Side-chain swaps in a minibinder against a DUF695 domain-containing protein

Target, DUF695 domain-containing protein: MTYHIKIKRIPYEEPYHLELHWDISNNIQSLKFELYHNSNDLLTIASGLENFPRHSNDLFLYEIGSEKKEDNFAYYFLLRAFLTSPFGQSAIHIKFCNNLLSPHTSNSEFYIHTLPSDINRLGNLFRKLSELKDSYLIWNDKEDYIGEEYEYKWYDIK

Starting minibinder: SLKEKYKKFKDYPDAANEEMLEKMLEELKEELEKVGDEDSEEAIELRRWIKRVIRVIERNERNR

Co-folded model of the target and the binder:
Amino acid sequence: MTYHIKIKRIPYEEPYHLELHWDISNNIQSLKFELYHNSNDLLTIASGLENFPRHSNDLFLYEIGSEKKEDNFAYYFLLRAFLTSPFGQSAIHIKFCNNLLSPHTSNSEFYIHTLPSDINRLGNLFRKLSELKDSYLIWNDKEDYIGEEYEYKWYDIK
Amino acid sequence: SLKEKYKKFKDYPDAANEEMLEKMLEELKEELEKVGDEDSEEAIELRRWIKRVIRVIERNERNR
């Protein structure tokens, strides 16, 4: 297992808002954080990823917040999907900044190198999650999981 | 209105930093006090918004 995105959905003012617990790794760097999201964002992400790339210059960009001090945001989060070559290579760009000062600063930025078909798999998982019925989404280089139960990852150990 | 003033944070309830959360909470409580009818749609909306802000403050305190 070389990379993953794991999400736990926690209902919060649905169908308008929800809380997501993110766990993201490219096998070199790991990032965990918890954010409230607009529930419609799940559909936006699904639509951007499930048929990525829609054309040769396609780019998917999902951003929350800002790093600018004057904007008074508590964080900045970036998820960006793009092509790295015309020969079917792609990446997911992850960035998270907690906008705190030293020694509480936490800034993470890294790439998951993957294929467009793997990005399409992730998009399909977000489409299913957008139905607001499942609690766990796991995407990695080997398998997909989406369901109501937390204990899925225990089978992964074996 | 308070909705217009804090428009950039409405879609992401935890997007406001600590200073902004405290300021929003103070202003929302003051606005709720001005509403005379506790059962009005306006009072219900303000109490819901206040609960949202308090929940974020409590989560942030737990995460320190």
């Amino acid at each position: 297992m070389t990379y993953h995105i794991k999400i736990k959905r926690i209902p919060y003012e649905e169908p308008y808002h929800l809380e997501l617990h993110w766990d993201i790794s490219n096998n070199i760097q790991s990032l965990k954080f918890e954010l409230y999201h607009n529930s419609n964002d799940l559909l936006t992400i699904a639509s951007g990823l499930e048929n990525f790339p829609r054309h040769s210059n396609d780019l998917f960009l999902y951003e929350i917040g800002s790093e600018k001090k004057e904007d008074n945001f508590a964080y900045y989060f970036l998820l960006r999907a793009f092509l790295t070559s015309p020969f079917g290579q792609s990446a997911i760009h992850i960035k998270f900044c907690n906008n705190l000062l030293s020694p509480h600063t936490s800034n993470s930025e890294f790439y998951i190198h993957t294929l467009p078909s793997d990005i399409n798999r992730l998009g399909n998982l977000f489409r299913k999650l957008s139905e607001l019925k499942d609690s766990y989404l796991i995407w990695n280089d080997k398998e997909d999981y989406i369901g109501e139960e937390y204990e899925y990852k225990w089978y992964d150990i074996k | 209105s308070l909705k217009e003033k804090y428009k950039k944070f409405k879609d992401y309830p935890d997007a406001a930093n600590e200073e902004m959360l405290e300021k929003m909470l103070e202003e929302l409580k003051e606005e709720l006090e001005k509403v005379g009818d506790e059962d009005s749609e306006e009072a219900i909306e303000l109490r819901r918004w206040i609960k949202r802000v308090i929940r974020v403050i409590e989560r942030n305190e737990r995460n320190r």

Every structure here is predicted, and every verdict on binding is computed from those structures rather than measured.

1. Q: What do K8Y and Y12S do in the starting binder's loop? A: Predicted affinity falls sharply, with no reliable bound structure, so both swaps are dropped. Binder K8 lies against target F73 and hydrogen-bonds to D71's backbone. Binder Y12 rests on target H37, N38 and I64 and hydrogen-bonds to D41. Serine probably cannot fill that space, though the swaps are not tested separately.

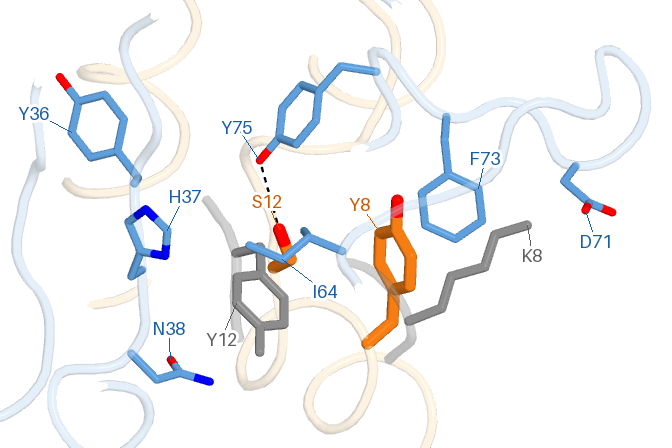
Y12S and K8Y near target H37, I64, D71 and F73, with old side chains gray, new ones orange and target residues blue. Dashes in these pictures mark polar contacts in a single prediction; a bond that most other predictions lack is treated as absent in the text.

2. Q: How does the starting design fare with the loop swaps D11E and A16K? A: They are expected to hurt badly, leaving the placement uncertain. Binder D11 bonds to target N38 backbone to backbone, while binder A16 only grazes target N72 and A74. Longer side chains might disturb the loop's shape, but the contacts do not settle the cause.

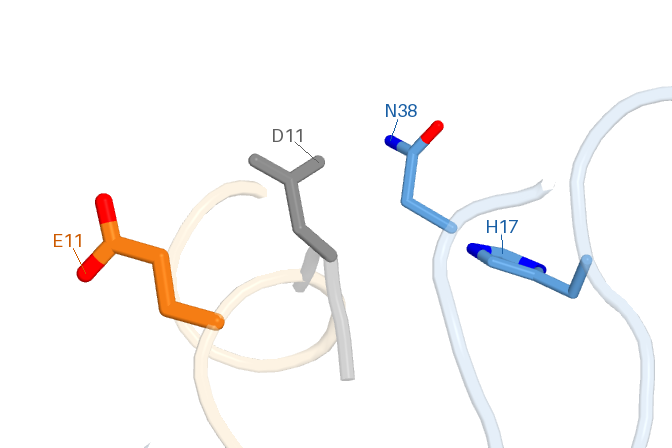
D11E, overlaid on the earlier pose, near target H17 and N38.

3. Q: What about F9L, D11N and A16G in the loop, with V56T in helix 3? A: Computed binding goes far down, and the complex is again uncertain. Binder F9 sits against target N72 and F73, and binder V56 against target Y36. Leucine gives up an aromatic ring, threonine adds polarity, asparagine removes a charge and glycine adds flexibility. Any could contribute, and the starting design stays.

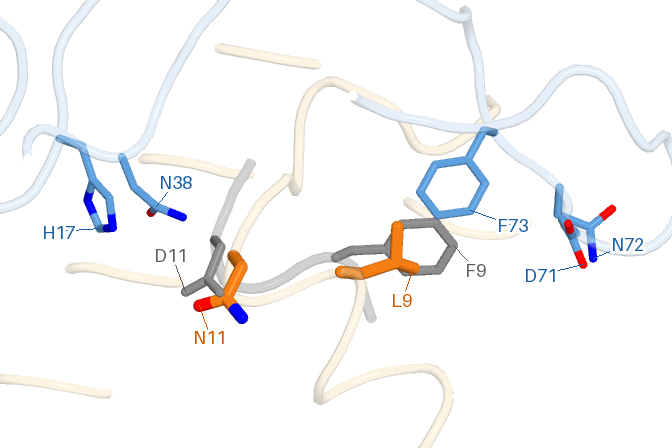
D11N and F9L near target H17, N38, N72 and F73.

4. Q: What follows from N17T in the loop and R47K in helix 3? A: The pair is predicted to boost binding, making this the best design so far. Binder T17 still touches target N72 and A74 but lacks asparagine's hydrogen bonds to N72, and position 47 has no lasting target contact either way. Elsewhere, binder D11 gains a hydrogen bond to target H17, and binder R55 a salt bridge to target E19, while K8, F9 and K10 each lose a contact. The benefit may come from this resettling.

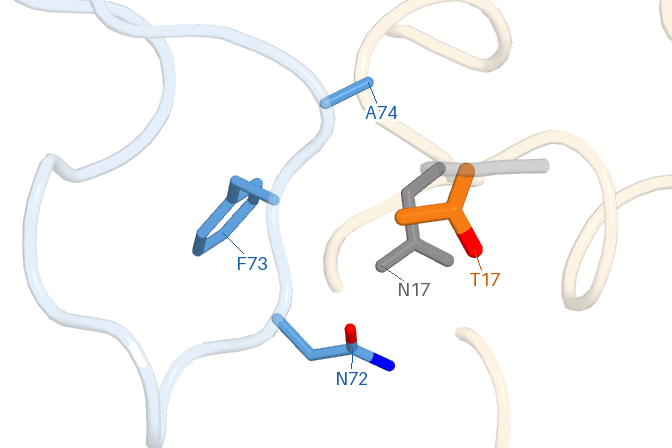
N17T beside target N72, F73 and A74.

5. Q: With those swaps carried forward, what do A15I in the loop and R52K in helix 3 do? A: The variant is far inferior by the score and has no dependable placement. Binder A15 nestles against target F73 and Y75, its backbone bonded to A74, so isoleucine may be too bulky. Lysine keeps the charge with which binder R52 pairs with target E13, but lacks the flat tip that may suit nearby target Y12 and H17.

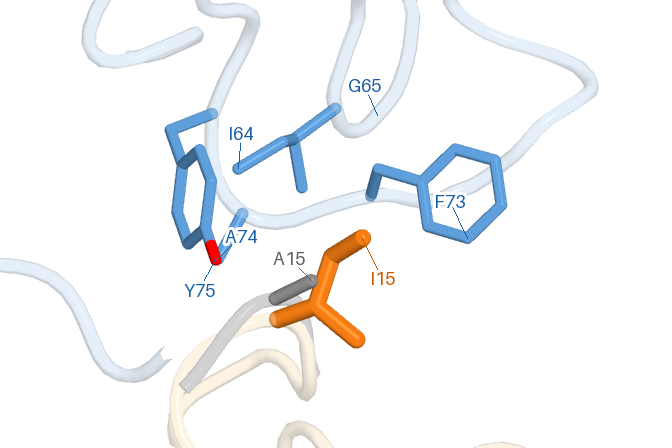
A15I among target I64, F73, A74 and Y75.

6. Q: How do M20Q in helix 2 and R59E in helix 3 compare? A: Predicted affinity rises, and both swaps are kept. Binder M20 only brushes target N72, whereas glutamine's amide hydrogen-bonds to its backbone. Binder position 59 gives up a salt bridge to target E19 and a bond to E34's backbone, but gains a hydrogen bond to target Y36. The new bonds may outweigh having a like charge near E19, though neither swap is isolated.

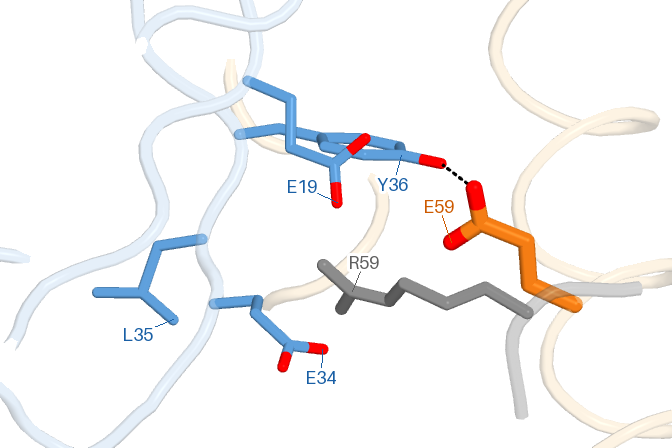
R59E near target E19, E34 and Y36.

7. Q: What happens with the loop swaps D11L and P13F? A: They are predicted to diminish binding greatly, and no trustworthy complex emerges. Binder D11 now hydrogen-bonds to target H17 and N38, which leucine's side chain cannot do. Binder P13 leans on target Y36, and phenylalanine may both crowd that spot and remove proline's restraint on the loop.

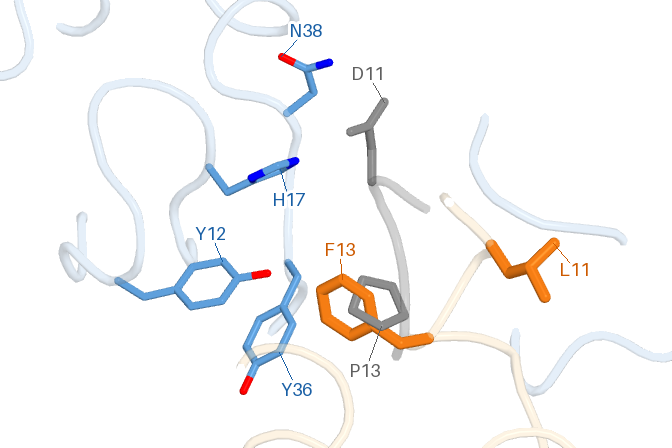
D11L and P13F, overlaid on the earlier pose, near target H17, Y36 and N38.

8. Q: Where do Y12F and P13E in the loop, plus R52L and R55D in helix 3, take the design? A: Computed binding drops steeply, with the placement unresolved. Phenylalanine lacks the hydroxyl that lets binder Y12 bond to target D41, and glutamate replaces the proline beside target Y36. Binder R52 and R55 form salt bridges with target E13 and E19, which neither replacement can make. These likely losses cannot be weighed separately.

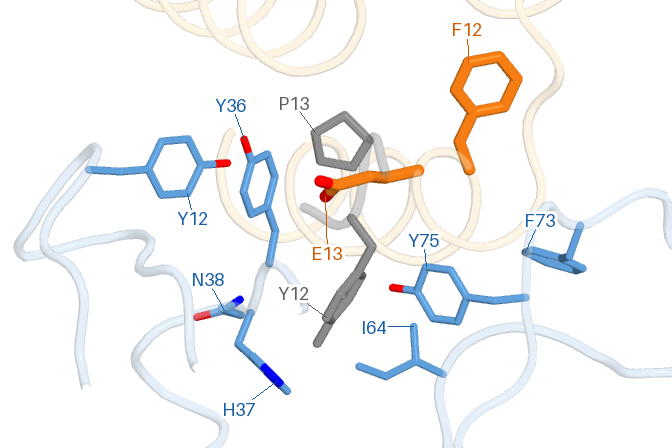
Y12F and P13E, overlaid on the earlier pose, near target Y12, Y36, H37 and I64.

9. Q: What is the effect of F9N and Y12V in the loop? A: Predicted affinity falls a long way, leaving no credible bound arrangement. Binder F9 meets target F73, while binder Y12 covers target H37 and I64 and reaches D41. Both replacements are smaller and have no ring, so they probably leave these surfaces poorly covered.

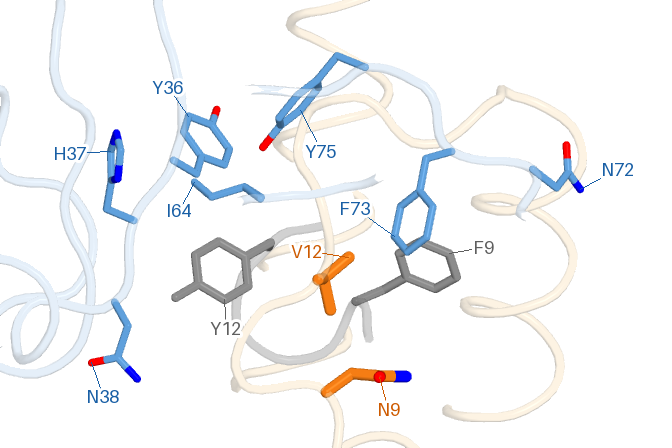
Y12V and F9N, overlaid on the earlier pose, near target H37, I64 and F73.

10. Q: And the loop swaps K8E and T17N? A: This variant is far inferior by the score, and its position on the target is uncertain. Binder K8 touches target F73, and binder T17 touches target N72. Asparagine at 17 is compatible with a modelled complex in the starting design, so the contacts do not explain so large a drop.

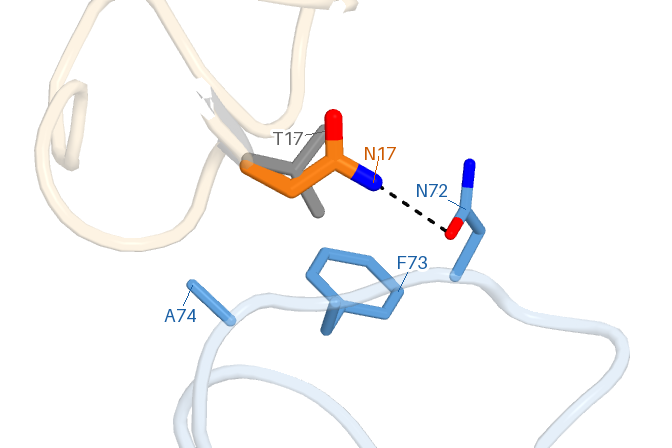
T17N beside target N72, F73 and A74.

11. Q: What comes of K8A, D14E and A15D in the loop, with R55G in helix 3? A: The set is expected to hurt severely, and the model finds no firm placement. Binder D14 hydrogen-bonds to target Y75 and Y36's backbone, a geometry that longer glutamate may miss. Aspartate at 15 would put a charge against target F73 and Y75. Alanine at 8 offers F73 less surface, and glycine at 55 cannot reach target E19 or Y36. No single cause can be picked out.

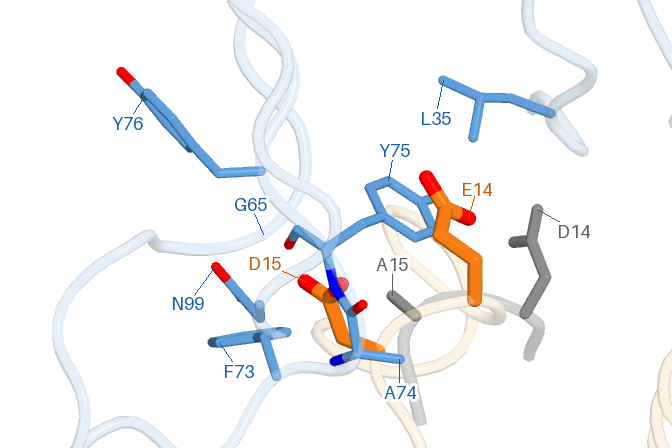
D14E and A15D, overlaid on the earlier pose, near target L35, F73, A74 and Y75.

12. Q: How does A15I fare when paired with E59A in helix 3? A: Computed binding goes far down, without a reliable complex. Alanine cannot keep binder E59's hydrogen bond to target Y36. Isoleucine at 15 gives the same result with two different partners, which suggests, without proving, that there is little room beside target F73 and Y75.

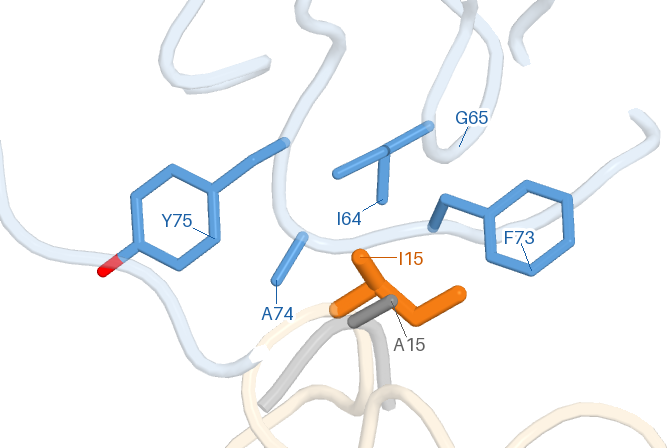
A15I near target I64, G65, F73 and Y75.

13. Q: What do K8D and K10Y in the loop do alongside E18D and K23E in helix 2? A: They are expected to help, and all four enter the best design so far. Binder position 8 still touches target F73, position 10 still skims target H17, and 18 and 23 make no lasting target contact. Binder Y12, P13 and A15 even lose some packing. The binder becomes more negative, but the contacts do not explain the gain, or why D8 is tolerated when the E8 variant fares so poorly.

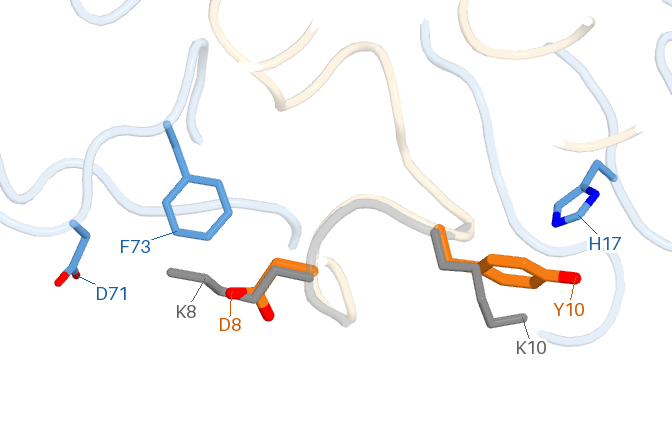
K8D and K10Y near target H17, D71 and F73.

14. Q: What about Y10I in the loop and E59Q in helix 3? A: Predicted affinity is essentially unchanged, so neither is adopted. Binder I10, like tyrosine, hardly reaches target H17. Binder Q59 keeps the hydrogen bond to target Y36, adds packing there and removes the like charge near target E19, while binder A15 regains contact with target F73. That repulsion therefore seems to cost little.

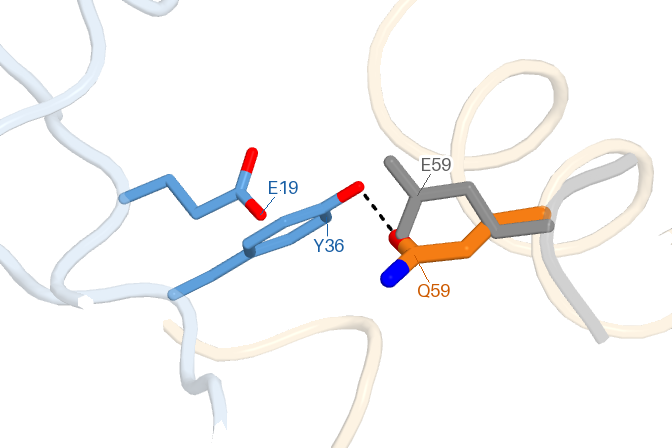
E59Q near target E19 and Y36.

15. Q: How does the design respond to A16N in the loop and R52G in helix 3? A: The pair is predicted to diminish binding heavily, leaving the complex in doubt. Binder A16 scarcely meets target A74, so any effect there may involve loop shape. Glycine removes binder R52's salt bridge to target E13 and its packing against target Y12 and H17, and may also loosen the helix.

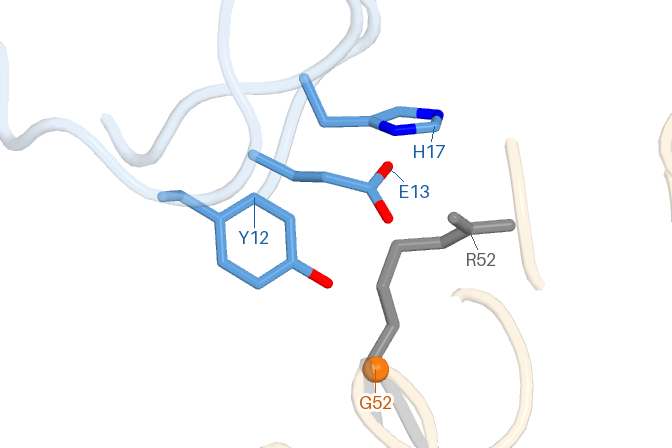
R52G, overlaid on the earlier pose, near target Y12, E13 and H17.

16. Q: What results from Y12A in the loop and R52Y in helix 3? A: Computed binding plunges, and the placement is unreliable. Alanine cannot reproduce binder Y12's contacts with target H37, I64 and D41, and uncharged tyrosine at 52 cannot form a salt bridge with target E13. Every variant replacing binder Y12 fares this badly, although each carries other swaps.

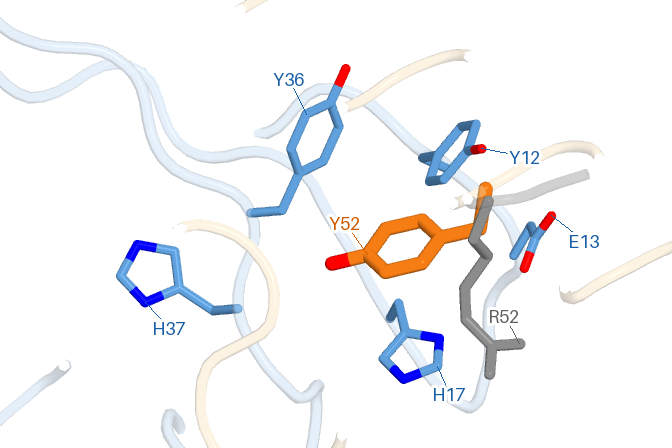
R52Y near target Y12, E13 and H17.

17. Q: What do R48K and R52S do in helix 3? A: Predicted affinity falls, and both are dropped. Binder K48 only grazes target E13, where arginine rests against it. Binder S52 still touches target Y12 but loses H17 and the E13 salt bridge, and new packing by binder Y10 and P13 does not compensate. A bound structure is still predicted, so R52 appears helpful rather than indispensable.

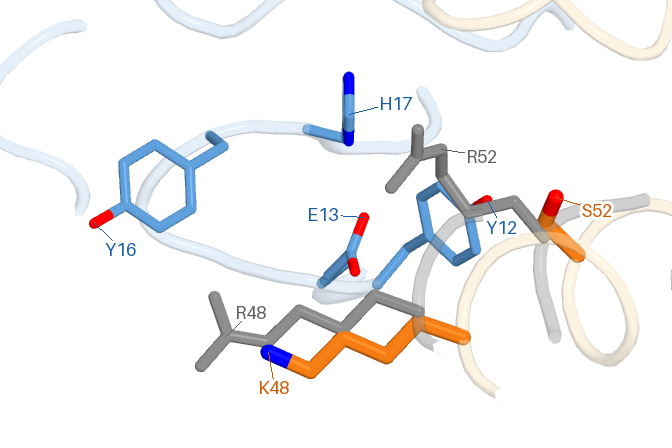
R52S and R48K near target Y12, E13 and H17.

The best design overall is variant 13, which carries K8D, K10Y, N17T, E18D, M20Q, K23E, R47K and R59E. Its modelled interface is confident, and its predicted binding is far better than the starting design's.

Final minibinder: SLKEKYKDFYDYPDAATDEQLEEMLEELKEELEKVGDEDSEEAIELKRWIKRVIRVIEENERNR

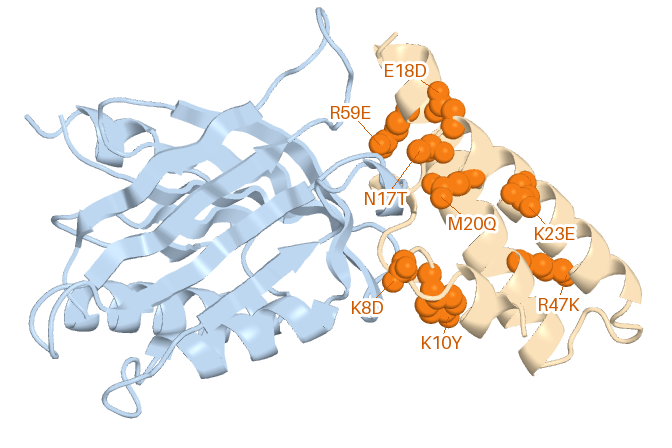
The final complex, with the target pale blue, the binder pale orange and side chains that differ from the start as orange spheres.

What does this target want? Since the swaps come in groups, each preference is an inference. In the binder's loop, the predictions favor tyrosine at 12 for target H37, I64 and D41, and an aromatic ring at 9 for target F73. They favor aspartate at 11 for target H17 and N38, aspartate at 14 for target Y36 and Y75, proline at 13, and small alanines at 15 and 16. Threonine at 17 and glutamine at 20 suit target N72.

In helix 3, they favor arginines at 48, 52 and 55 facing target E13 and E19, with valine at 56 and a hydrogen-bonding glutamate or glutamine at 59 against target Y36. Position 10 accepts varied side chains. The predictions argue against shrinking the loop's aromatic residues, adding bulk or charge at 15, changing its aspartates at 11 and 14, or removing the arginines that meet the target's glutamates.